Designing a nanobody against a DUF1450 protein

The target is a DUF1450 domain-containing protein from Thermanaerosceptrum fracticalcis. The binder is a 119-residue nanobody, a single antibody domain with three variable loops, CDR1 to CDR3. Both chains are numbered sequentially, without an antibody numbering scheme.

Target sequence: MGVRGMVVMEKITVEMCVGTSCHLYGALDLAQVIEEVNMKYPERLEIISRTCLGKCGKGPNVLLAGKLLERITPEELRNEIIQLLRKKEKENESR

Starting design: QVQLVESGGGLVQAGGSLRLSCAASGSVSSISFWGWYRQAPGKQRELVAAIIGRSIIVYADSVKGRFTISRDNAKNTVYLQMNSLKPGDTAVYYCNLLQKIDGELYDYWGQGTQVTVSS

Predicted complex (target, then binder):
């Protein structure tokens, strides 16, 4: 029997820009980070890939929970995702 | 050095299905983009679908819900299952593998396979 009344946590959305109009080189490194985090925190990320976020010439772009992160490095992305996961856990614990 | 060998193209009636295969002749890095582009006469080449890394998948809006990309690591092959084909899907389909090995970027293309969808 599962836990009755358990709050269904909404996954954190990670949207990445790929395709011909984007800088694919940077996107490959970011994808590796996203996959590593997804393996460590299963069922916590919703990964969405799009062909363009409207700013393809400014380097690799990610929308993390709706926030546009331009020219983000792999390490910065990892830290941002983990910080957000920890924040969501603290918010859930306070309920 | 990686070579990509495509197969599965052909002539099909509208509403029909085709499955494209692309076999790679070498190691595919976990840091990779492996998928399909298409080009119709007089048009620019466009991304159709790709697998990024191990599991991240992107589709062009025009094929979502109709096309499915998958890979078989044991066979070192990527597939494009194309269902509910429309005349507008008529194009040469190219397999593309872009990968990063030891900090270097390598970009490989297949020869192309024709897909023709008749009304």
């Amino acid at each position: 029997m599962g836990v009755r009344g358990m709050v269904v946590m909404e996954k954190i959305t990670v949207e990445m820009c790929v395709g011909t109009s984007c800088h694919l080189y940077g996107a490959l490194d970011l994808a590796q980070v996203i996959e590593e985090v997804n393996m460590k925190y299963p069922e916590r990320l919703e990964i969405i890939s799009r062909t363009c976020l409207g700013k393809c010439g400014k380097g690799p772009n990610v929308l993390l929970a709706g926030k546009l992160l331009e020219r983000i490095t792999p390490e910065e992305l990892r830290n941002e995702i983990i910080q957000l996961l920890r924040k969501k856990e603290k918010e859930n614990e306070s309920r | 050095q990686v070579q990509l060998v495509e197969s599965g193209g052909g002539l099909v009636q509208a509403g029909g299905s085709l499955r494209l295969s692309c076999a790679a002749s070498g190691s595919v890095s976990s840091i990779s983009f492996w998928g399909w582009y298409r080009q119709a006469p007089g048009k620019q080449r466009e991304l159709v679908a790709a697998i990024i890394g191990r599991s991240i998948i992107v589709y062009a809006d025009s094929v979502k819900g109709r096309f499915t990309i998958s890979r078989d690591n044991a066979k070192n092959t990527v597939y494009l299952q194309m269902n509910s084909l429309k005349p507008g899907d008529t194009a040469v389909y190219y397999c593309n593998l872009l990968q990063k090995i030891d900090g270097e970027l390598y970009d490989y293309w297949g020869q192309g396979t024709q897909v023709t969808v008749s009304s």

The site on the target combines a helical stretch from Leu24 to Met39, neighbouring strand residues including Val18, Ile47 and Ser49, and a loop bearing Thr20. It mixes nonpolar side chains with the acidic Asp29 and Glu35. Nothing here is measured in a laboratory: a computer model predicts both the structures and the effect of each change. Every round alters the working design, the best binder so far.

Round 1 combines I56V in CDR2 with L98H in CDR3. In silico, affinity declines relative to the starting design. The binder's Ile56 packs against target Ala31, Ile34, Glu35 and Ile47, whereas valine reaches only the last two. His98 trades leucine's contact with target Leu24 for His23 and Leu28. Either change could be responsible, and neither is kept.

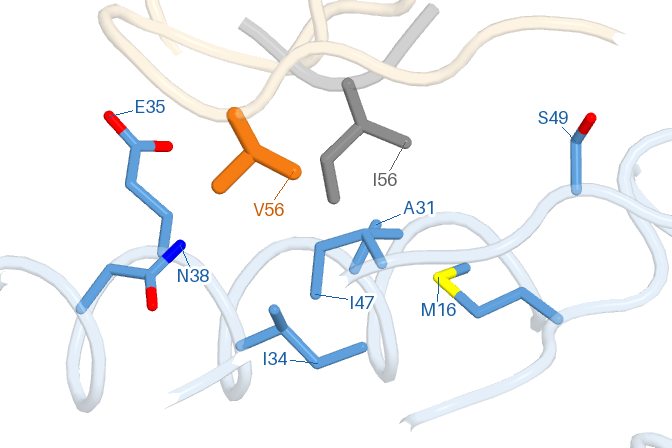
I56V beside target Ala31, Ile34, Glu35 and Ile47, with the old side chain gray, the new one orange and target residues blue. The close-ups each come from a single predicted structure, whose polar contacts are dashed; the description keeps to bonds found in a majority of the models.

Round 2 makes I56V alone. The modelled interaction loses strength against the working design, so isoleucine stays. Valine, one carbon shorter, again gives up target Ala31 and Ile34. The hydrophobic space between helix and strand appears to need isoleucine's full reach.

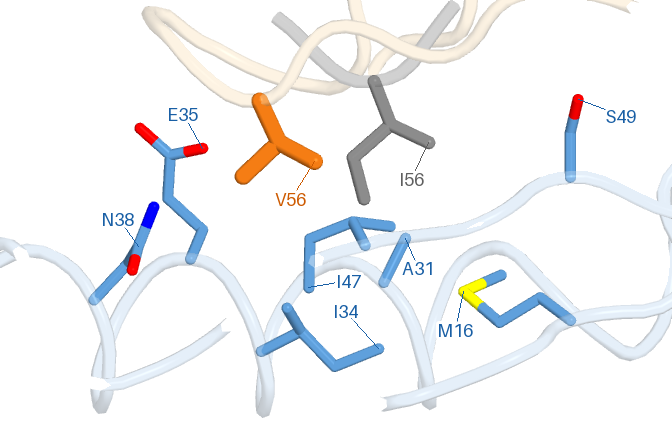
I56V with target Met16, Ala31, Ile34, Glu35 and Ile47.

Round 3 tries R54N in CDR2. Affinity is estimated to be close to that of the working design. Both residues hydrogen-bond to target Glu35 through the backbone, which suggests that arginine's positive charge is dispensable at this stage. With nothing gained, Arg54 remains.

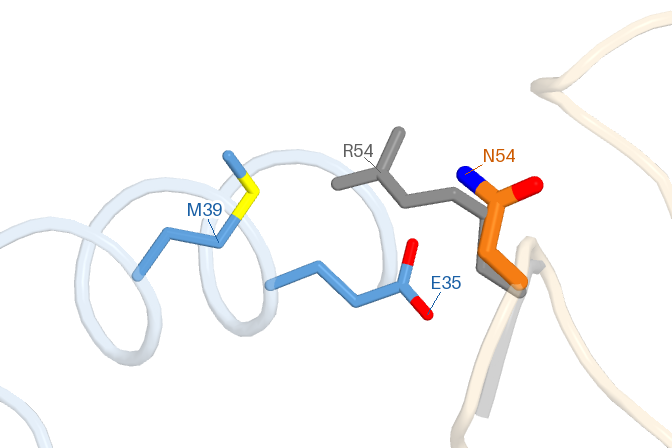
R54N near target Glu35 and Met39.

Round 4 introduces G53I in CDR2. Computationally, this binder compares favorably with the working design and replaces it. Glycine, having no side chain, only grazes target Glu35, while isoleucine lies against Ala31, Gln32 and Glu35. The binder's Ile56 also gains a backbone hydrogen bond to Glu35, and framework Leu47 meets target Thr51. The new side chain probably fills a gap along the helix and helps seat the loop.

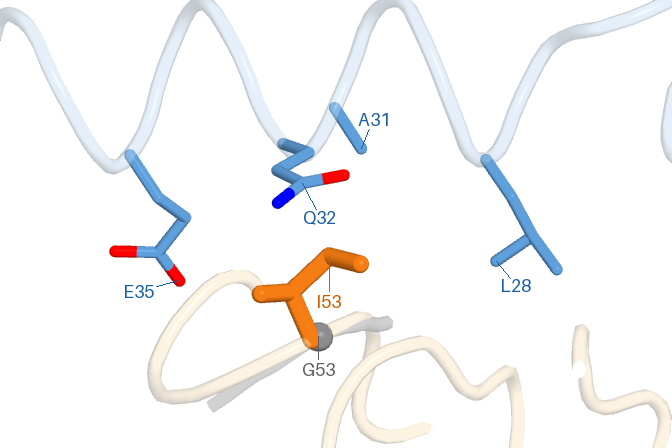
G53I with target Leu28, Ala31, Gln32 and Glu35.

Round 5 pairs I52V and S55N, both in CDR2. Predicted affinity falls, and the pair is dropped. Val52 loses isoleucine's packing on target Val18 and merely brushes Leu28 and Ala31. Asn55 retains a hydrogen bond to target Glu35, but the backbone bonds from binder positions 54, 55 and 56 all vanish. That loosened grip may explain the loss, though it cannot be assigned to one change.

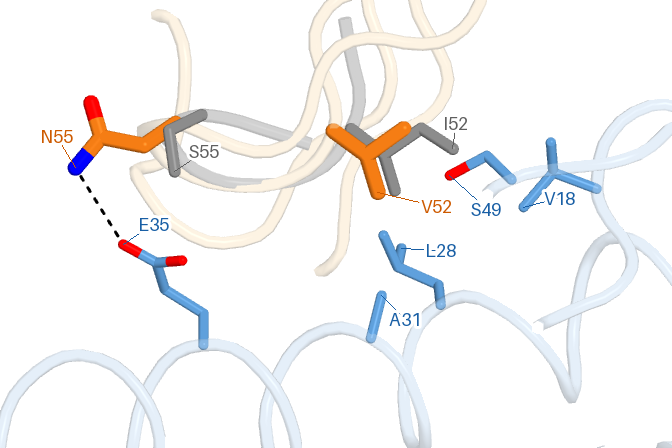
I52V and S55N with target Val18, Leu28, Ala31 and Glu35.

Round 6 tests V58T in CDR2. The modelled interaction keeps the strength of the working design, and the change is not adopted. Valine rests on target Val18, Ser49 and Arg50. Threonine, similar in shape, keeps the first two and hydrogen-bonds to the Ser49 backbone. The binder's Ile57 gains a backbone bond to Ser49 too, while its Leu47 leaves Val18. New polar contacts seem to offset lost packing.

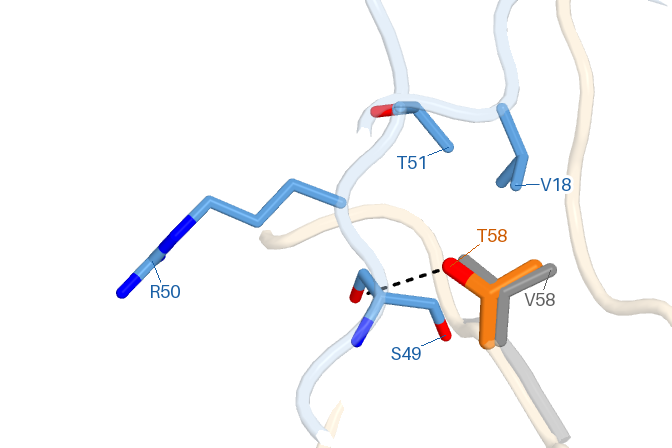
V58T beside target Val18, Ser49, Arg50 and Thr51.

Round 7 makes I31L and S32I in CDR1. Affinity is estimated to be lower than that of the working design, so both are discarded. Ile31 packs on target Leu28 and Gln32, but Leu31 finds no lasting contact. Ile32 presses on Leu28, which serine hardly reaches, yet the binder's Leu98 loses both Leu24 and Leu28. The pair apparently disrupts more packing than it supplies.

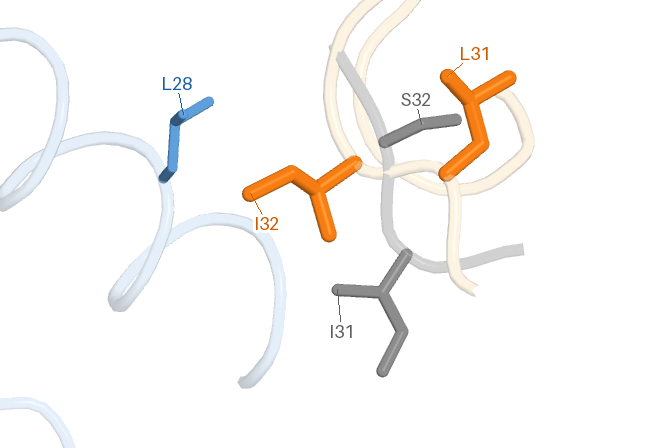
I31L and S32I near target Leu28, with the old binder laid onto the new pose.

Round 8 combines I56N with K100Y in CDR3. Computationally, the variant binds far less favorably than the working design and is set aside. Asn56 keeps only target Ile47, and the backbone bonds from positions 54 to 56 to Glu35 disappear. Tyr100 exchanges lysine's salt bridge to target Asp29 for a hydrogen bond and packing on Leu28 and Asp29. A new salt bridge from binder Arg54 to Glu35 does not rescue it. A polar amide in a hydrophobic space is a likely culprit, although the two effects are not separated.

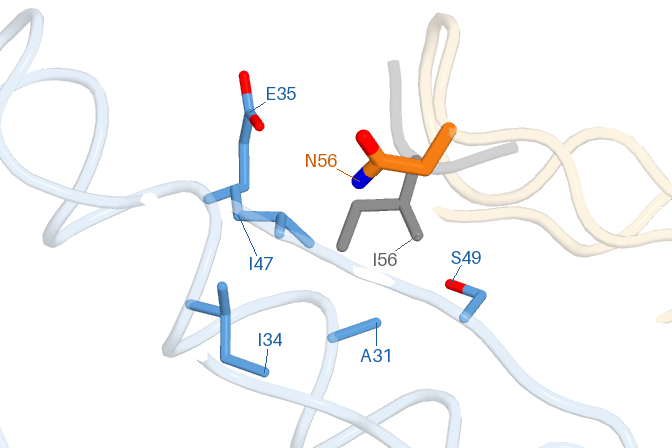
I56N with target Ala31, Ile34, Glu35 and Ile47.

Round 9 tries F33L in CDR1. In silico, affinity is on par with the working design, which keeps Phe33. Both side chains make only glancing contact with target Val18 and Leu28, so an aromatic ring seems unnecessary in this setting.

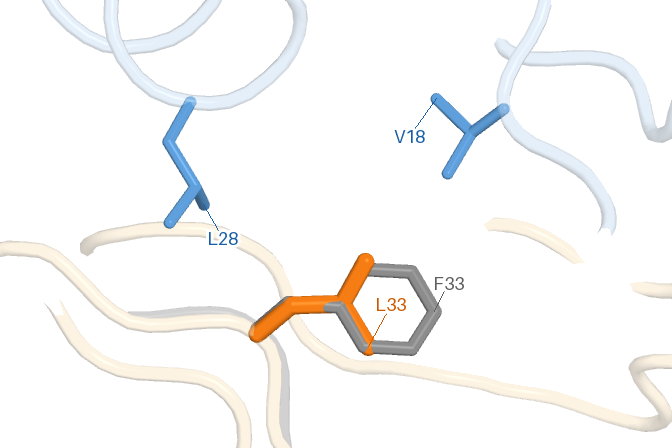
F33L near target Val18 and Leu28.

Round 10 pairs I52L in CDR2 with L105F in CDR3. The modelled interaction gains strength, and the variant becomes the working design. Leu52 holds on to target Val18 and adds Ala31. Where Leu105 only skims target Leu28, the broader Phe105 packs on both Tyr25 and Leu28. The binder's Ile53 also gains Leu28, and its Leu98 gains Tyr25. Fuller coverage of this hydrophobic face plausibly explains the result, with the credit belonging to the pair.

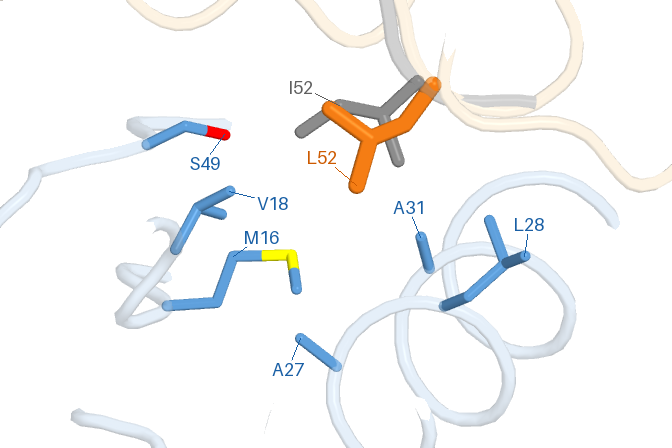
I52L with target Met16, Val18, Leu28 and Ala31.

Round 11 makes I56K. Affinity is estimated to be far lower than that of the working design, and isoleucine stays. Of the target's Ala31, Ile34, Glu35 and Ile47, lysine retains only Ile47, and the three backbone bonds to Glu35 are lost. A positive charge might seem suited to a nearby glutamate, but no salt bridge forms. As with valine and asparagine, the inference is that this space needs a nonpolar side chain that fills it.

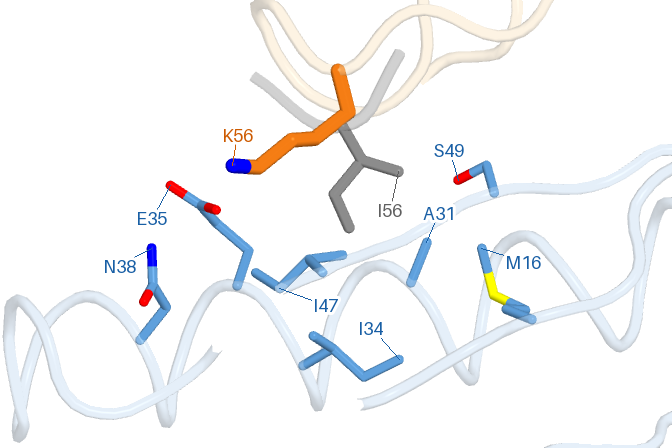
I56K with target Ala31, Ile34, Glu35 and Ile47.

Round 12 combines I31Y and K100S. Computationally, the variant compares unfavorably with the working design and is not kept. Tyr31 preserves the packing on target Leu28 and Gln32 and adds a hydrogen bond to Asp29. The short Ser100, however, has no stable partner, so the salt bridge to Asp29 is gone. That charge pair may be worth more than the new bond, though tyrosine could carry its own cost.

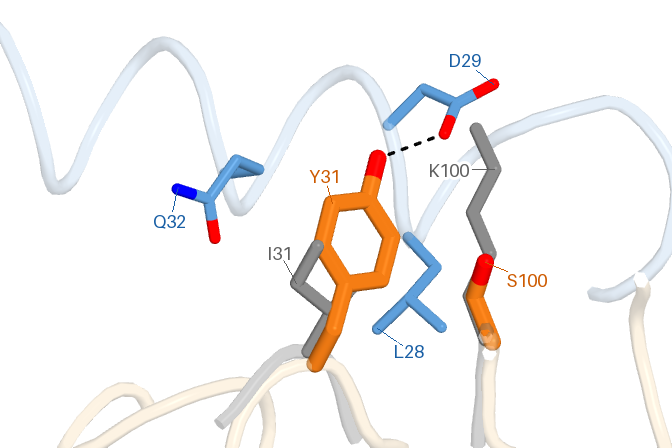
I31Y and K100S with target Leu28, Asp29 and Gln32.

Round 13 tests F33V. In silico, affinity declines, so Phe33 remains. In the current working design its ring packs on target Val18 and Leu24. Valine contacts Leu28 instead, and the binder's Leu98 loses that residue. Since leucine was tolerated earlier, valine may be too short or branch too near the backbone.

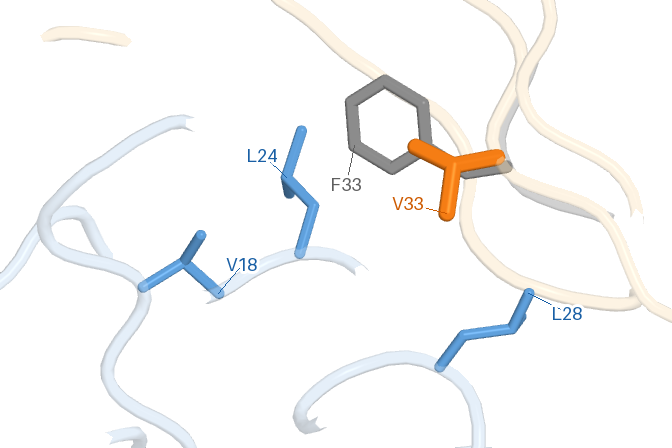
F33V with target Val18, Leu24 and Leu28.

Round 14 introduces R54G. The modelled interaction weakens against the working design, and the change is dropped. Arg54 here makes its backbone bond to target Glu35 and leans on Met39. Glycine does neither, and binder residues 55 and 56 lose their backbone bonds to Glu35 as well. Because asparagine served earlier, the likelier cause is glycine's flexibility unsettling the loop, rather than the missing charge.

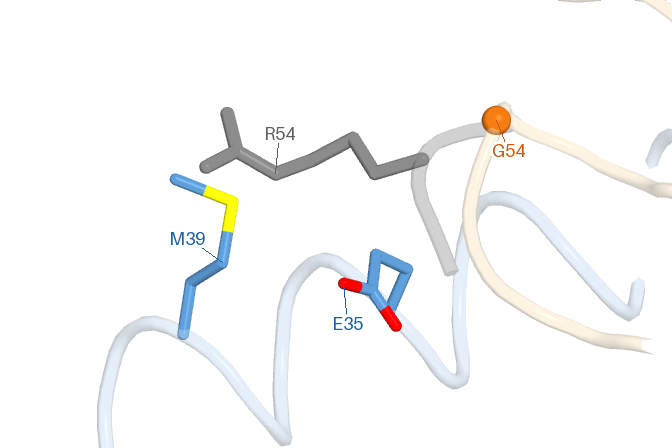
R54G near target Glu35 and Met39.

Round 15 pairs S32Y with R54Y. Affinity is estimated to be below that of the working design, so neither is retained. Tyr32 packs on target Leu28 and Gln32 and hydrogen-bonds to the latter, but the binder's Ile31 loses those same partners and its Leu52 leaves Ala31. Tyr54 rests on target Glu35 without arginine's backbone bond or Met39 contact. The bulky rings seem to displace existing contacts, and either could be at fault.

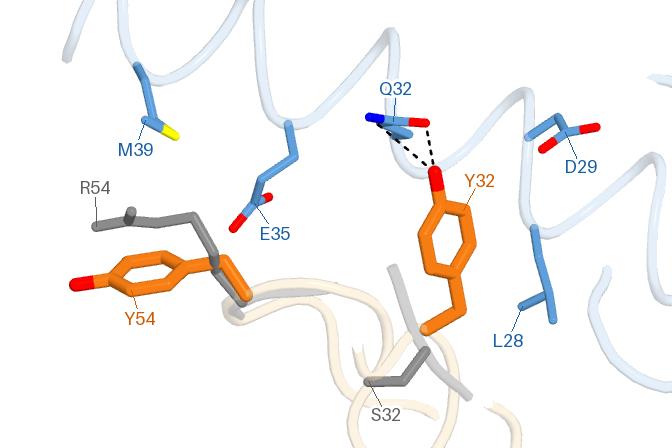
R54Y and S32Y with target Leu28, Gln32, Glu35 and Met39.

Round 16 tries F33T. Computationally, the variant binds less favorably than the working design and is discarded. Threonine gives up target Val18 and Leu24 and scarcely reaches Leu28. Together with the valine and leucine results, this suggests that position 33 prefers a longer hydrophobic side chain.

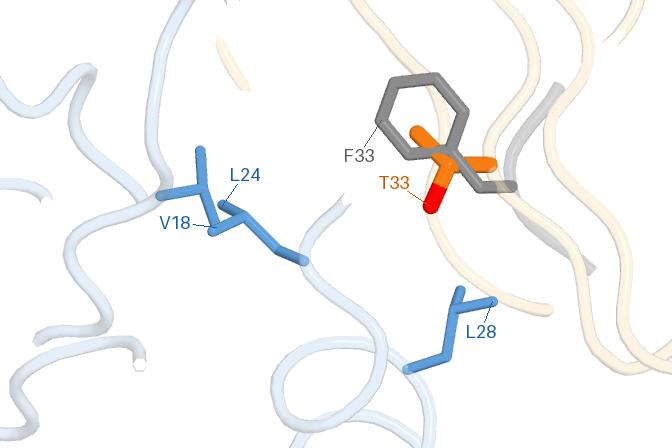
F33T with target Val18, Leu24 and Leu28.

Round 17 combines S55I with V58T. In silico, affinity improves over the working design, and both changes are kept. Ile55 preserves the backbone bond to target Glu35 and replaces serine's side-chain hydrogen bond with packing on that residue. Thr58 touches only target Ser49, whereas valine also meets Val18, Arg50 and Thr51. The contacts do not readily explain the gain. The earlier neutral result for V58T points toward Ile55, but that change is never tested alone.

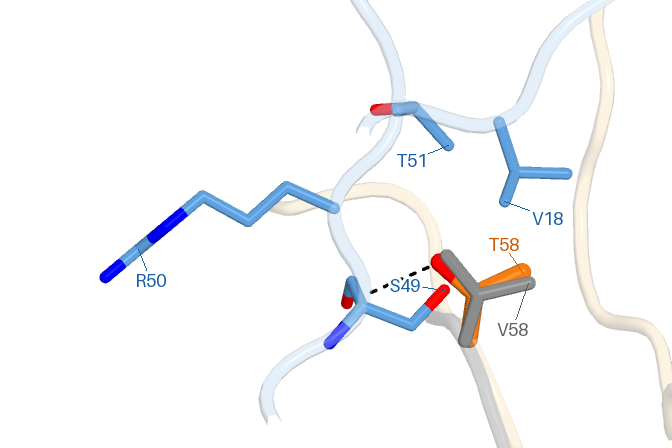
V58T beside target Val18, Ser49, Arg50 and Thr51.

The best design overall comes from round 17 and carries I52L, G53I, S55I, V58T and L105F. It is predicted to bind far better than the starting design, with moderate confidence in the modelled interface.

Final design: QVQLVESGGGLVQAGGSLRLSCAASGSVSSISFWGWYRQAPGKQRELVAAILIRIIITYADSVKGRFTISRDNAKNTVYLQMNSLKPGDTAVYYCNLLQKIDGEFYDYWGQGTQVTVSS

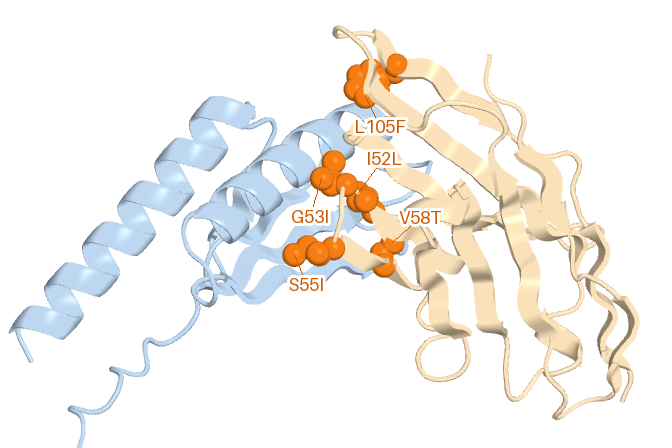
The whole final complex, with the target pale blue, the binder pale orange and side chains that differ from the start shown as orange spheres.

For this target, the predictions favor close hydrophobic packing along the helix and its neighbouring strands. The clearest preferences in the binder are Ile56, set among target Met16, Ala31, Ile34 and Ile47, and Ile53, lying across Leu28, Ala31 and Gln32. Position 33 suits phenylalanine or probably leucine, and Leu52 and Phe105 are favored as a pair. Ile31 and Leu98 complete the packing around target Leu28, although neither is tested alone.

On the polar side, the favored designs keep backbone hydrogen bonds from binder positions 54 to 56 to target Glu35, along with the salt bridge from Lys100 to Asp29. Position 54 accepts arginine or asparagine, position 55 accommodates isoleucine alongside Thr58, and position 58 takes valine or threonine. The predictions argue against shorter, polar or charged residues at 56, valine or threonine at 33, and glycine at 54. More tentatively, since the evidence comes from paired changes, they also discourage adding bulk at 32 or giving up Lys100.